Minibinder variants against a Vibrio Inovirus Gp2 family protein

How can a small protein fit a surface where aromatic and aliphatic side chains lie among charges of both signs? Covering the nonpolar groups can also strip water from nearby charges, which then need partners. This is the problem that a site on the Inovirus Gp2 family protein from Vibrio poses for a 63-residue helical minibinder.

Target sequence: MIITGGYFLLSKQPNLDNRCRSFPPETMKKHQTNSPFIRHRDRVYKVNSGPQKPIFTHQLRKILEQLDALESHHYRVLVVLFNLHMPFYTIGNQVMTKFLNKVRYDLSKHYKLTRLGYTWCRERNNADNQHYHFVLMIDGSKVQHPKKLLRILREIWYACSNGGHLQRLNNCFYLLKRGDEMVRAEVTYRISYLAKVNTKQSREGLTNDYGCSRLKSVGQ

Starting binder sequence: MKIPPEERQDIEFYALAAQLRNAVNAGDTARAQEVLREIADHKEAHPDNYELHKPEVLSTVNQ

This is the structural model for those sequences.
Amino acid sequence: MIITGGYFLLSKQPNLDNRCRSFPPETMKKHQTNSPFIRHRDRVYKVNSGPQKPIFTHQLRKILEQLDALESHHYRVLVVLFNLHMPFYTIGNQVMTKFLNKVRYDLSKHYKLTRLGYTWCRERNNADNQHYHFVLMIDGSKVQHPKKLLRILREIWYACSNGGHLQRLNNCFYLLKRGDEMVRAEVTYRISYLAKVNTKQSREGLTNDYGCSRLKSVGQ
Amino acid sequence: MKIPPEERQDIEFYALAAQLRNAVNAGDTARAQEVLREIADHKEAHPDNYELHKPEVLSTVNQ
């Protein structure tokens, strides 16, 4: 999943612009923040960032814009968090494209969903353990609790990954109602983790280790 | 994963500020007064956190 909008240029730094197309991510500077707070659409949110936990500001903006888009279309948004594990290593992330295509198809048929919001990032801390952090954002009027949904997603992942598993997380879902600032703030903190800077992978060339849906808000 | 207690305090304070701004923008004075009381309760419960973050939080209310 290639993200095209939201790239920021903070300064006229060398090595920033067109020369980074094919090179490892560390040769292309992206805006990062160590601040535990960010401003988004005139509100400030606590985010999972700190002095040794930087996050990409452009990726966080994309993630929050997708949450906004879902809220603009739906009074209730179900936000579900889970991890996806591969049974073997791959250089690229083609499995995520395959997974998302099947998820989009199956969930639209099963739940009559008209929109699929998502973001994911790849964790590269262990060379033998390829896994992804994944957030799904969908119409909460069609799905209110994730038990059956997670079972469906697990089966899709098992097939797409040729034997991988879905890991359920503690406190793995939120039902966000439009205007509920407390739940929105908690969700924002949790999903900001997926914008974290991953500094352990540069050896194998440019791979895009972040994915995000590209839904438009109402009126865009 | 769990949100640490100190992070939850910050999450609550900024959420209260957003609620106050929304009530003021909507002209809902009863709701605004209710949220102001909740902010005062937060200050009493977490005075160091309130003082640490109040400049940033208050800037979000005045927009």
């Amino acid at each position: 999943m290639i993200i095209t909008g939201g790239y920021f240029l903070l300064s006229k730094q060398p090595n920033l612009d067109n020369r980074c197309r094919s090179f490892p991510p560390e040769t292309m500077k992206k805006h990062q923040t160590n601040s535990p707070f960010i401003r988004h659409r005139d509100r400030v949110y606590k985010v999972n960032s700190g002095p040794q936990k930087p996050i990409f500001t452009h990726q966080l903006r994309k993630i929050l814009e997708q949450l906004d888009a879902l809220e603009s279309h739906h009074y209730r948004v179900l936000v579900v968090l889970f991890n996806l594990h591969m049974p073997f290593y791959t250089i690229g992330n083609q499995v995520m494209t395959k997974f998302l295509n099947k998820v989009r198809y199956d969930l639209s048929k099963h739940y009559k969903l008209t929109r699929l919001g998502y973001t994911w990032c790849r964790e590269r801390n262990n060379a033998d353990n390829q896994h992804y952090h994944f957030v799904l954002m969908i119409d909460g009027s069609k799905v209110q609790h994730p038990k059956k949904l997670l079972r469906i997603l697990r089966e899709i992942w098992y097939a797409c990954s040729n034997g991988g598993h879905l890991q359920r997380l503690n406190n793995c879902f939120y039902l966000l109602k439009r205007g509920d600032e407390m739940v929105r703030a908690e969700v924002t903190y949790r999903i900001s983790y997926l914008a974290k800077v991953n500094t352990k992978q540069s050896r194998e060339g440019l791979t895009n280790d972040y994915g995000c849906s590209r839904l438009k808000s109402v009126g865009q | 994963m769990k949100i640490p207690p100190e992070e939850r305090q910050d999450i609550e304070f900024y959420a209260l500020a957003a609620q106050l701004r929304n009530a003021v923008n909507a002209g809902d004075t009863a709701r605004a007064q209710e949220v102001l009381r909740e902010i005062a309760d937060h200050k009493e419960a977490h005075p160091d956190n309130y003082e640490l973050h109040k400049p940033e939080v208050l800037s979000t209310v005045n927009q």

All structures and binding outcomes here come from computation, not experiment. Each design is made from the parent sequence, meaning the best so far, and compared with it. Mutations always refer to the binder.

1. Q: I11V shortens Ile11 in helix 1, which rests against target Lys46, Ala185, Glu186 and Tyr189. What is the expected effect on binding?

A: Binding is likely impaired, and the parent sequence stays. No reliable bound arrangement emerges. Valine has one carbon fewer and may underfill the space between these residues.

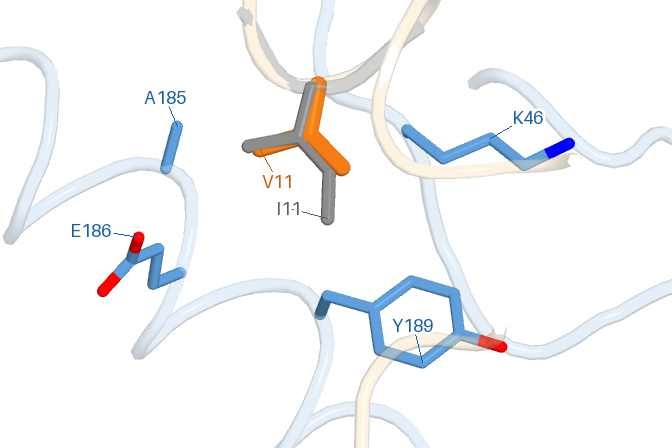
I11V beside target Lys46, Ala185, Glu186 and Tyr189, with the old side chain gray, the new one orange and target residues blue. Only one of the repeated predictions is pictured each time, with dashes for its possible hydrogen bonds; the discussion ignores those that don't recur across predictions.

2. Q: D10W replaces Asp10 in helix 1, which touches target Phe37 and forms a salt bridge with target Lys46. Does it improve recognition?

A: No, predicted recognition worsens, so Asp10 stays. The binder's placement becomes uncertain. Tryptophan cannot supply the negative charge, and its bulk may crowd the site.

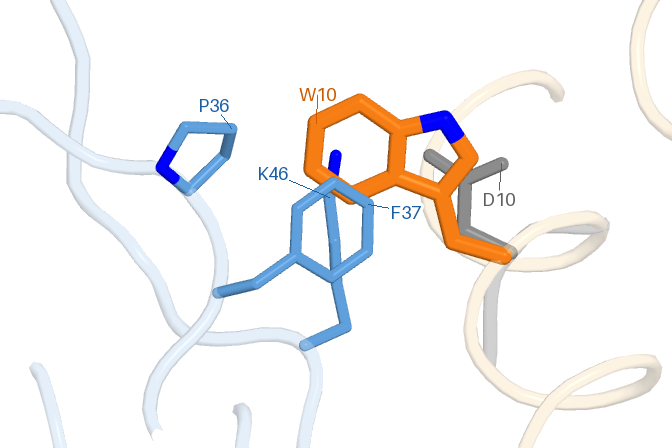
D10W overlaid on the parent's pose, near target Pro36, Phe37 and Lys46.

3. Q: F13L changes Phe13 in helix 1, which has no consistent target contact. How does this design compare with the parent sequence?

A: It is predicted to bind better, and F13L is carried forward. Leucine makes no consistent contact either, so the interface does not explain the gain. Its greater tendency to form helices may help.

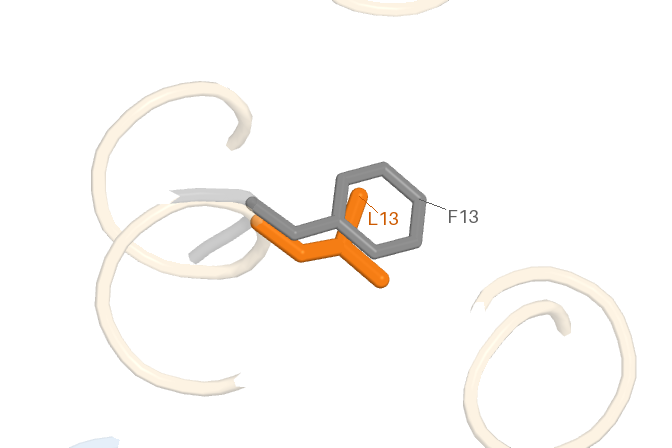
F13L, with no target residue close enough to draw.

4. Q: Y14R and H53F alter Tyr14 in helix 1, which lies against target Phe37 and Val44, and His53 in helix 3, which also meets Phe37. Do they impair binding?

A: Yes, predicted binding is severely impaired, and neither is kept. The model finds no dependable complex. Placing arginine's charge on a nonpolar patch is a plausible cause, though either mutation could contribute.

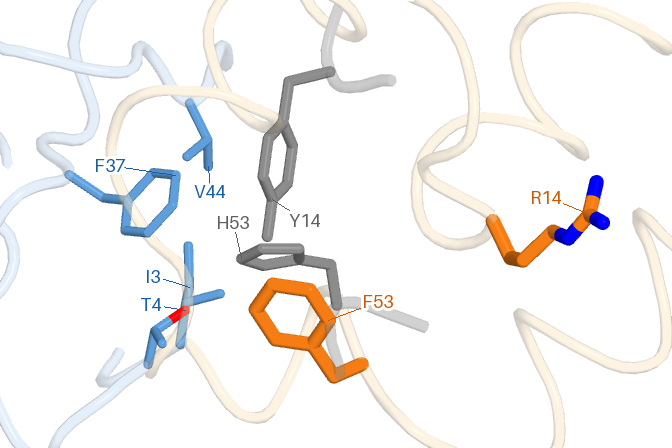
Y14R and H53F overlaid on the parent's pose, near target Phe37 and Val44.

5. Q: E7D shortens Glu7 in helix 1, which touches target Tyr189 and pairs with the charge of target Lys46. What binding outcome is expected?

A: Binding is likely much improved, and E7D joins the parent sequence. Asp7 keeps those contacts and adds a hydrogen bond to Tyr189, although the backbone of binder Met1 loses one to target Arg190. The shorter side chain seems to position its carboxylate to serve both partners.

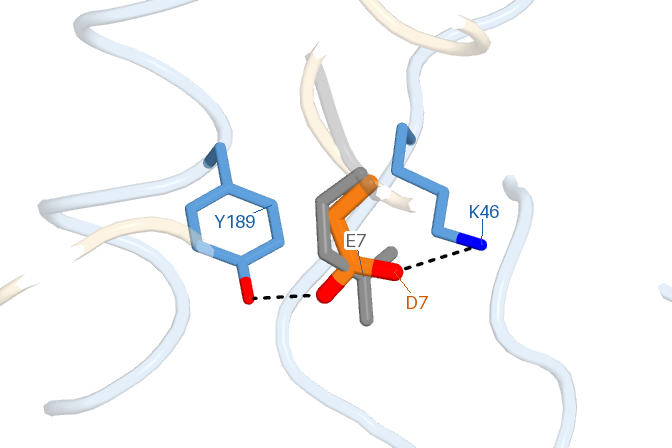
E7D beside target Lys46 and Tyr189.

6. Q: A18R enlarges Ala18 in helix 1, which sits against target Arg43 and Glu181. Does it confer better recognition?

A: No, modelled recognition worsens, and Ala18 stays. Arg18 keeps both neighbors, reaches target Tyr45 and forms a salt bridge with Glu181, while binder Leu16 gains contact with target Met182. Confining a long, positive side chain beside Arg43 may cost more than these contacts return.

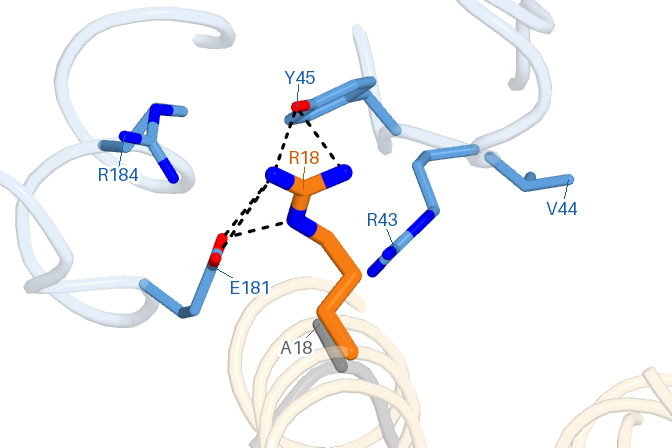
A18R among target Arg43, Val44, Tyr45, Glu181 and Arg184.

7. Q: N22D and H53M replace Asn22 in helix 1, which hydrogen-bonds to target Arg43 and Glu181, and His53, which touches target Phe37. How does binding compare with that of the parent sequence?

A: It is predicted to be far worse, and both mutations are dropped. No clear binding mode remains. Aspartate may repel Glu181, and methionine may fit Phe37 less well than a ring does, but the effects cannot be separated.

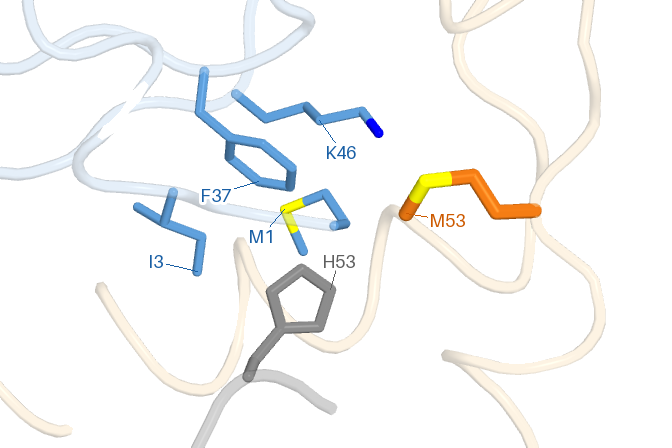
H53M overlaid on the parent's pose, near target Met1, Ile3, Phe37 and Lys46.

8. Q: R21L replaces Arg21 in helix 1, which hydrogen-bonds to the backbone of target Asp42 and lies near the like charge of target Arg43. Does it impair binding?

A: No, predicted binding is about the same, and the parent sequence stays. Leu21 leans on Arg43, which binder Ala18 no longer touches. Relief from repulsion may offset the lost hydrogen bond.

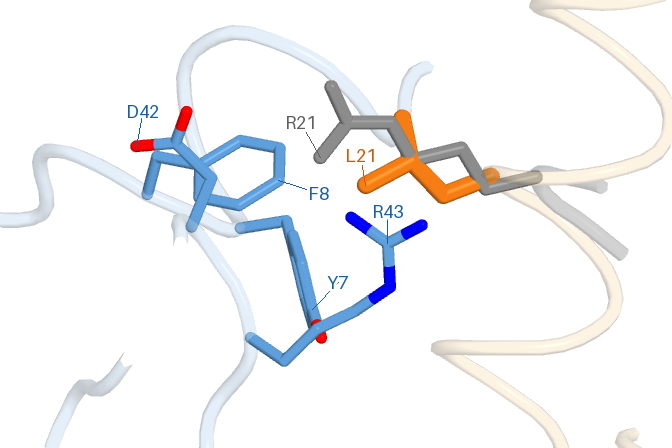
R21L near target Tyr7, Phe8, Asp42 and Arg43.

9. Q: D7E lengthens Asp7, the partner of target Lys46 and Tyr189, while R21M replaces Arg21 beside target Asp42 and Arg43. What is the expected outcome?

A: Binding is likely much impaired, and neither is retained. Glu7 keeps the salt bridge but lacks the hydrogen bond to Tyr189. Binder Met21 touches Arg43, while binder Ala18 loses that contact. Design 5 points to D7E as the main cause, although R21M is not tested alone.

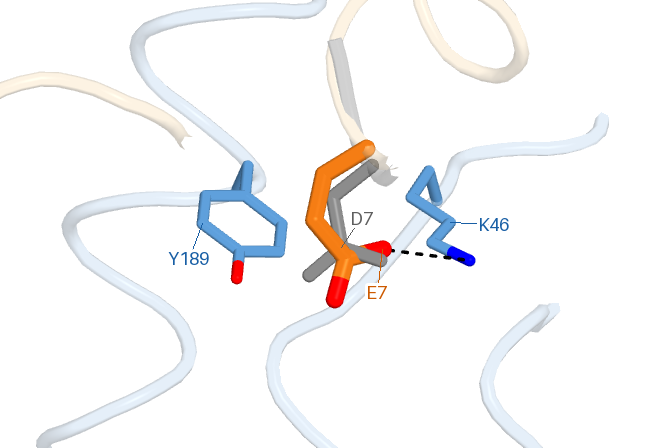
D7E beside target Lys46 and Tyr189.

10. Q: E12T and Y14L change two helix 1 residues: Glu12, which grazes target Met182, and Tyr14, which covers target Phe37 and Val44. Do they improve recognition?

A: Yes, predicted recognition improves, and both enter the parent sequence. Thr12 still only brushes Met182, while Leu14 keeps both neighbors and adds target Tyr45. Binder Leu16 now meets Met182. Binder Arg21 takes over from Ala18 in touching target Arg43, and also nears the like charge of target Arg39. Leucine may fit the nonpolar patch better, but neither mutation can be credited alone.

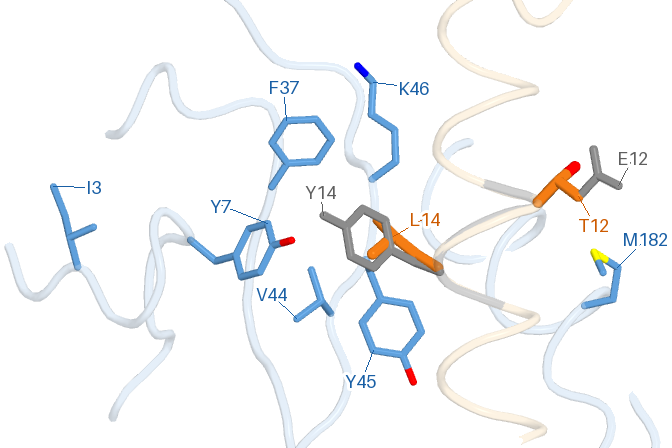
Y14L and E12T with target Phe37, Val44, Tyr45 and Met182.

11. Q: N25D adds a negative charge in helix 1, where Asn25 has no lasting target contact. How does the design compare with the parent sequence?

A: It is expected to bind comparably and is not adopted. Asp25 just reaches target Arg43, and binder Met1 loses contact with target Arg190. The new contact is probably too marginal to matter.

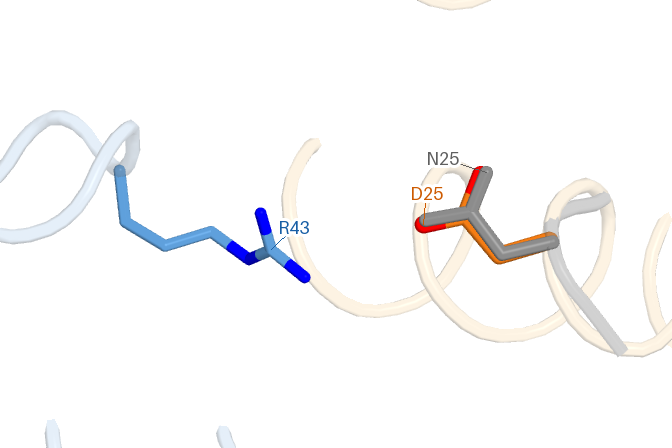
N25D near target Arg43.

12. Q: R37G removes the side chain of binder Arg37 in helix 2, which does not consistently touch the target. Does it impair binding?

A: No, computed binding is essentially intact, and the parent sequence is unchanged. Gly37 also lacks a regular partner, while binder Met1 gains a backbone-to-backbone hydrogen bond with target Asn170. Distance from the interface probably explains the tolerance.

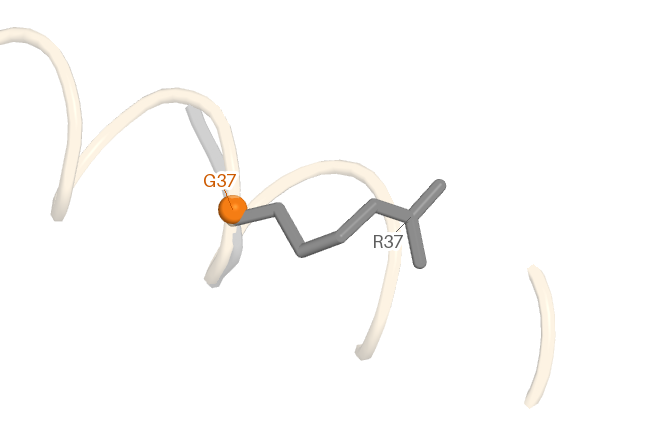
R37G, with no target residue near enough to show.

13. Q: P4W and I11L replace loop residue Pro4, which skims target Tyr189, and Ile11, which nestles among target Lys46, Ala185 and Tyr189. What effect on binding is expected?

A: Binding is likely far weaker, and both are discarded. The binder cannot be placed reliably. Design 1 suggests that position 11 is sensitive to shape, so leucine's different branching may matter, but so may the bulky tryptophan.

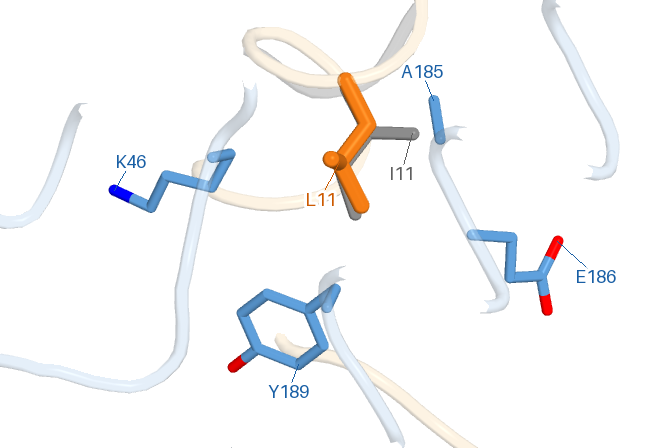
I11L overlaid on the parent's pose, among target Lys46, Ala185, Glu186 and Tyr189.

14. Q: N25D and R37G together replace Asn25 and Arg37, neither a regular contact for the target. Does the pair confer better recognition?

A: No, predicted recognition is little affected, and the parent sequence stays. Asp25 grazes target Arg43, Gly37 has no stable contact, and binder Leu16 loses touch with target Met182. These peripheral mutations seem no more useful together than apart.

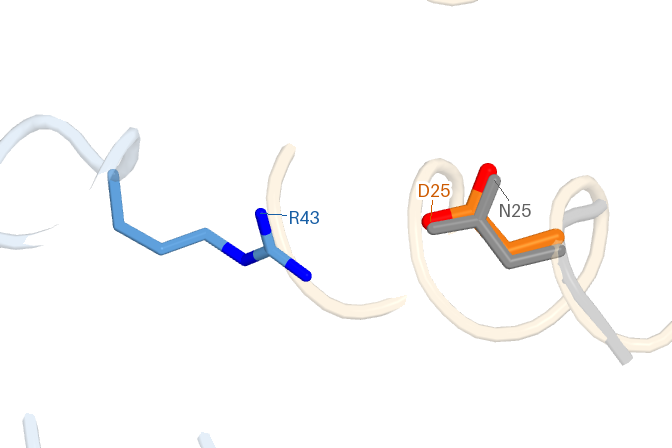
N25D beside target Arg43.

15. Q: R8S replaces Arg8 in helix 1, which forms a salt bridge with target Glu186. How does this design compare with the parent sequence?

A: It is predicted to bind far worse, so Arg8 stays. No trustworthy complex results. Serine is short and neutral, which makes loss of the charge pair the likely reason.

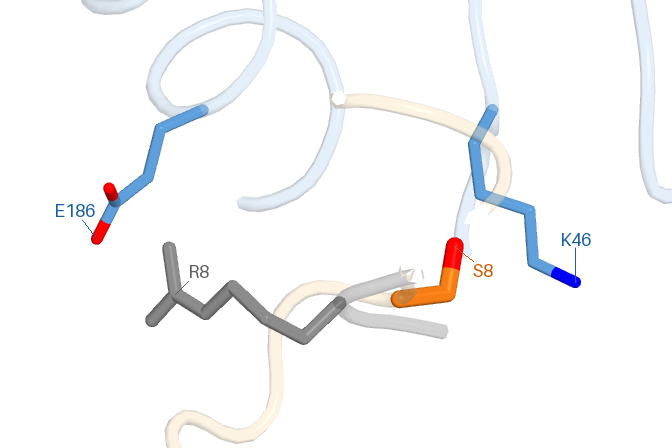
R8S overlaid on the parent's pose, with target Lys46 and Glu186.

16. Q: R8G removes the same side chain that pairs with target Glu186. Does it impair binding?

A: Yes, modelled binding is greatly impaired, and Arg8 again stays. The bound position is unresolved. Glycine may loosen the helix, but the similar result with serine points to the missing salt bridge.

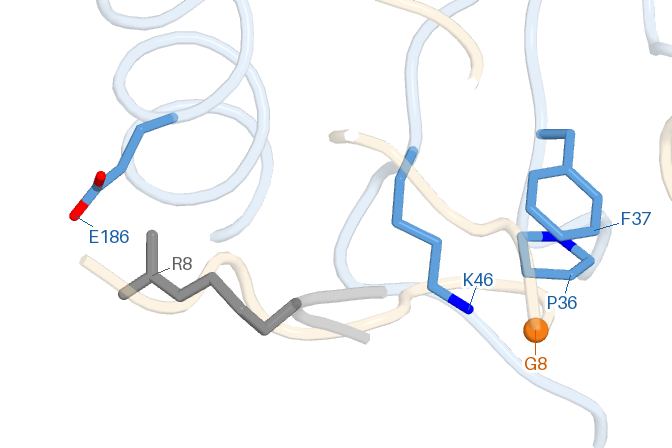
R8G overlaid on the parent's pose, with target Pro36, Phe37, Lys46 and Glu186.

17. Q: D7R reverses the charge of Asp7 beside target Lys46 and Tyr189. H53M accompanies it, replacing His53, which now touches target Phe37 and hydrogen-bonds to target Tyr7. What outcome is expected?

A: Binding is likely much impaired, and neither is kept. No convincing arrangement is found. Arginine probably repels Lys46, but H53M also appears in design 7 and may share the blame.

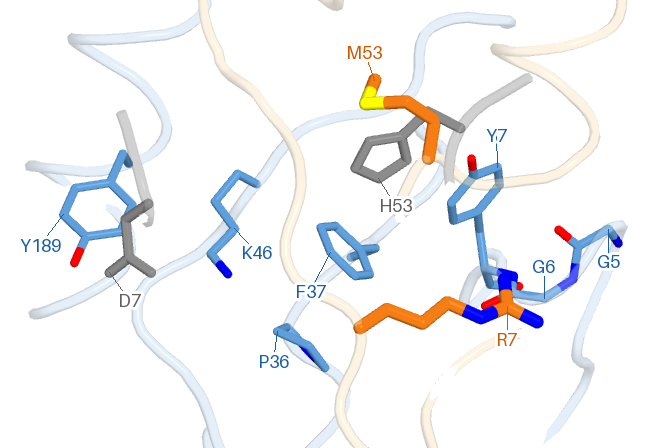
D7R and H53M overlaid on the parent's pose, near target Tyr7, Phe37, Lys46 and Tyr189.

18. Q: L14R replaces Leu14, which lies on target Phe37, Val44 and Tyr45. Does it improve recognition?

A: No, predicted recognition worsens sharply, and Leu14 stays. The binder has no well-defined placement. Arginine is the only change here, supporting the inference from design 4 that this patch tolerates its charge poorly.

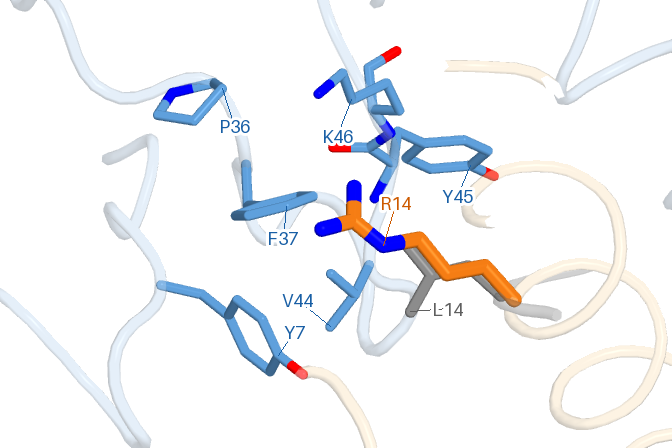
L14R overlaid on the parent's pose, near target Phe37, Val44 and Tyr45.

The best overall is design 10, which carries E7D, E12T, F13L and Y14L. It is predicted to bind far better than the start, and its interface is modelled with confidence.

Final binder sequence: MKIPPEDRQDITLLALAAQLRNAVNAGDTARAQEVLREIADHKEAHPDNYELHKPEVLSTVNQ

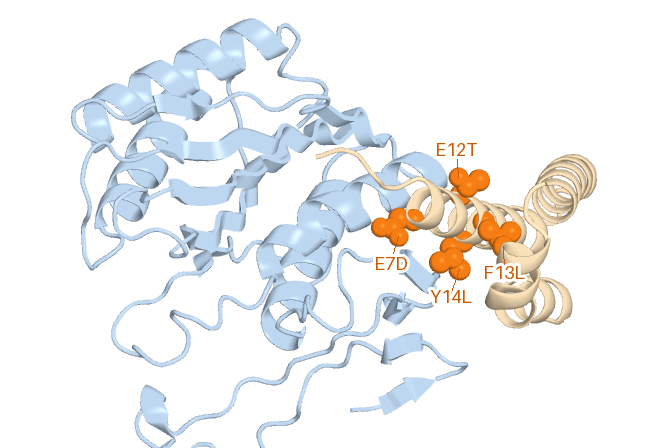
The final complex, with the target pale blue, the binder pale orange and side chains that differ from the start as orange spheres.

What does this target want from a binder? The predictions favor a helix that matches charges around a nonpolar center. Binder Asp7 and Asp10 pair with target Lys46, and the shorter acid is preferred at position 7, where it also hydrogen-bonds to target Tyr189. Binder Arg8 supplies the positive partner for target Glu186. Isoleucine suits position 11, against target Lys46, Ala185 and Tyr189, and leucine suits position 14, over target Phe37, Val44 and Tyr45. Leucine is also favored over phenylalanine at position 13, despite having no regular target contact.

The favored design keeps a small Ala18, along with the hydrogen-bonding Asn22 and His53, though the evidence for those two comes only from paired mutations. Binder positions 21, 25 and 37 tolerate the single mutations tried. The predictions argue against removing the charges at positions 7, 8 and 10, reshaping Ile11, or placing arginine at position 14 or 18, even where it adds a salt bridge.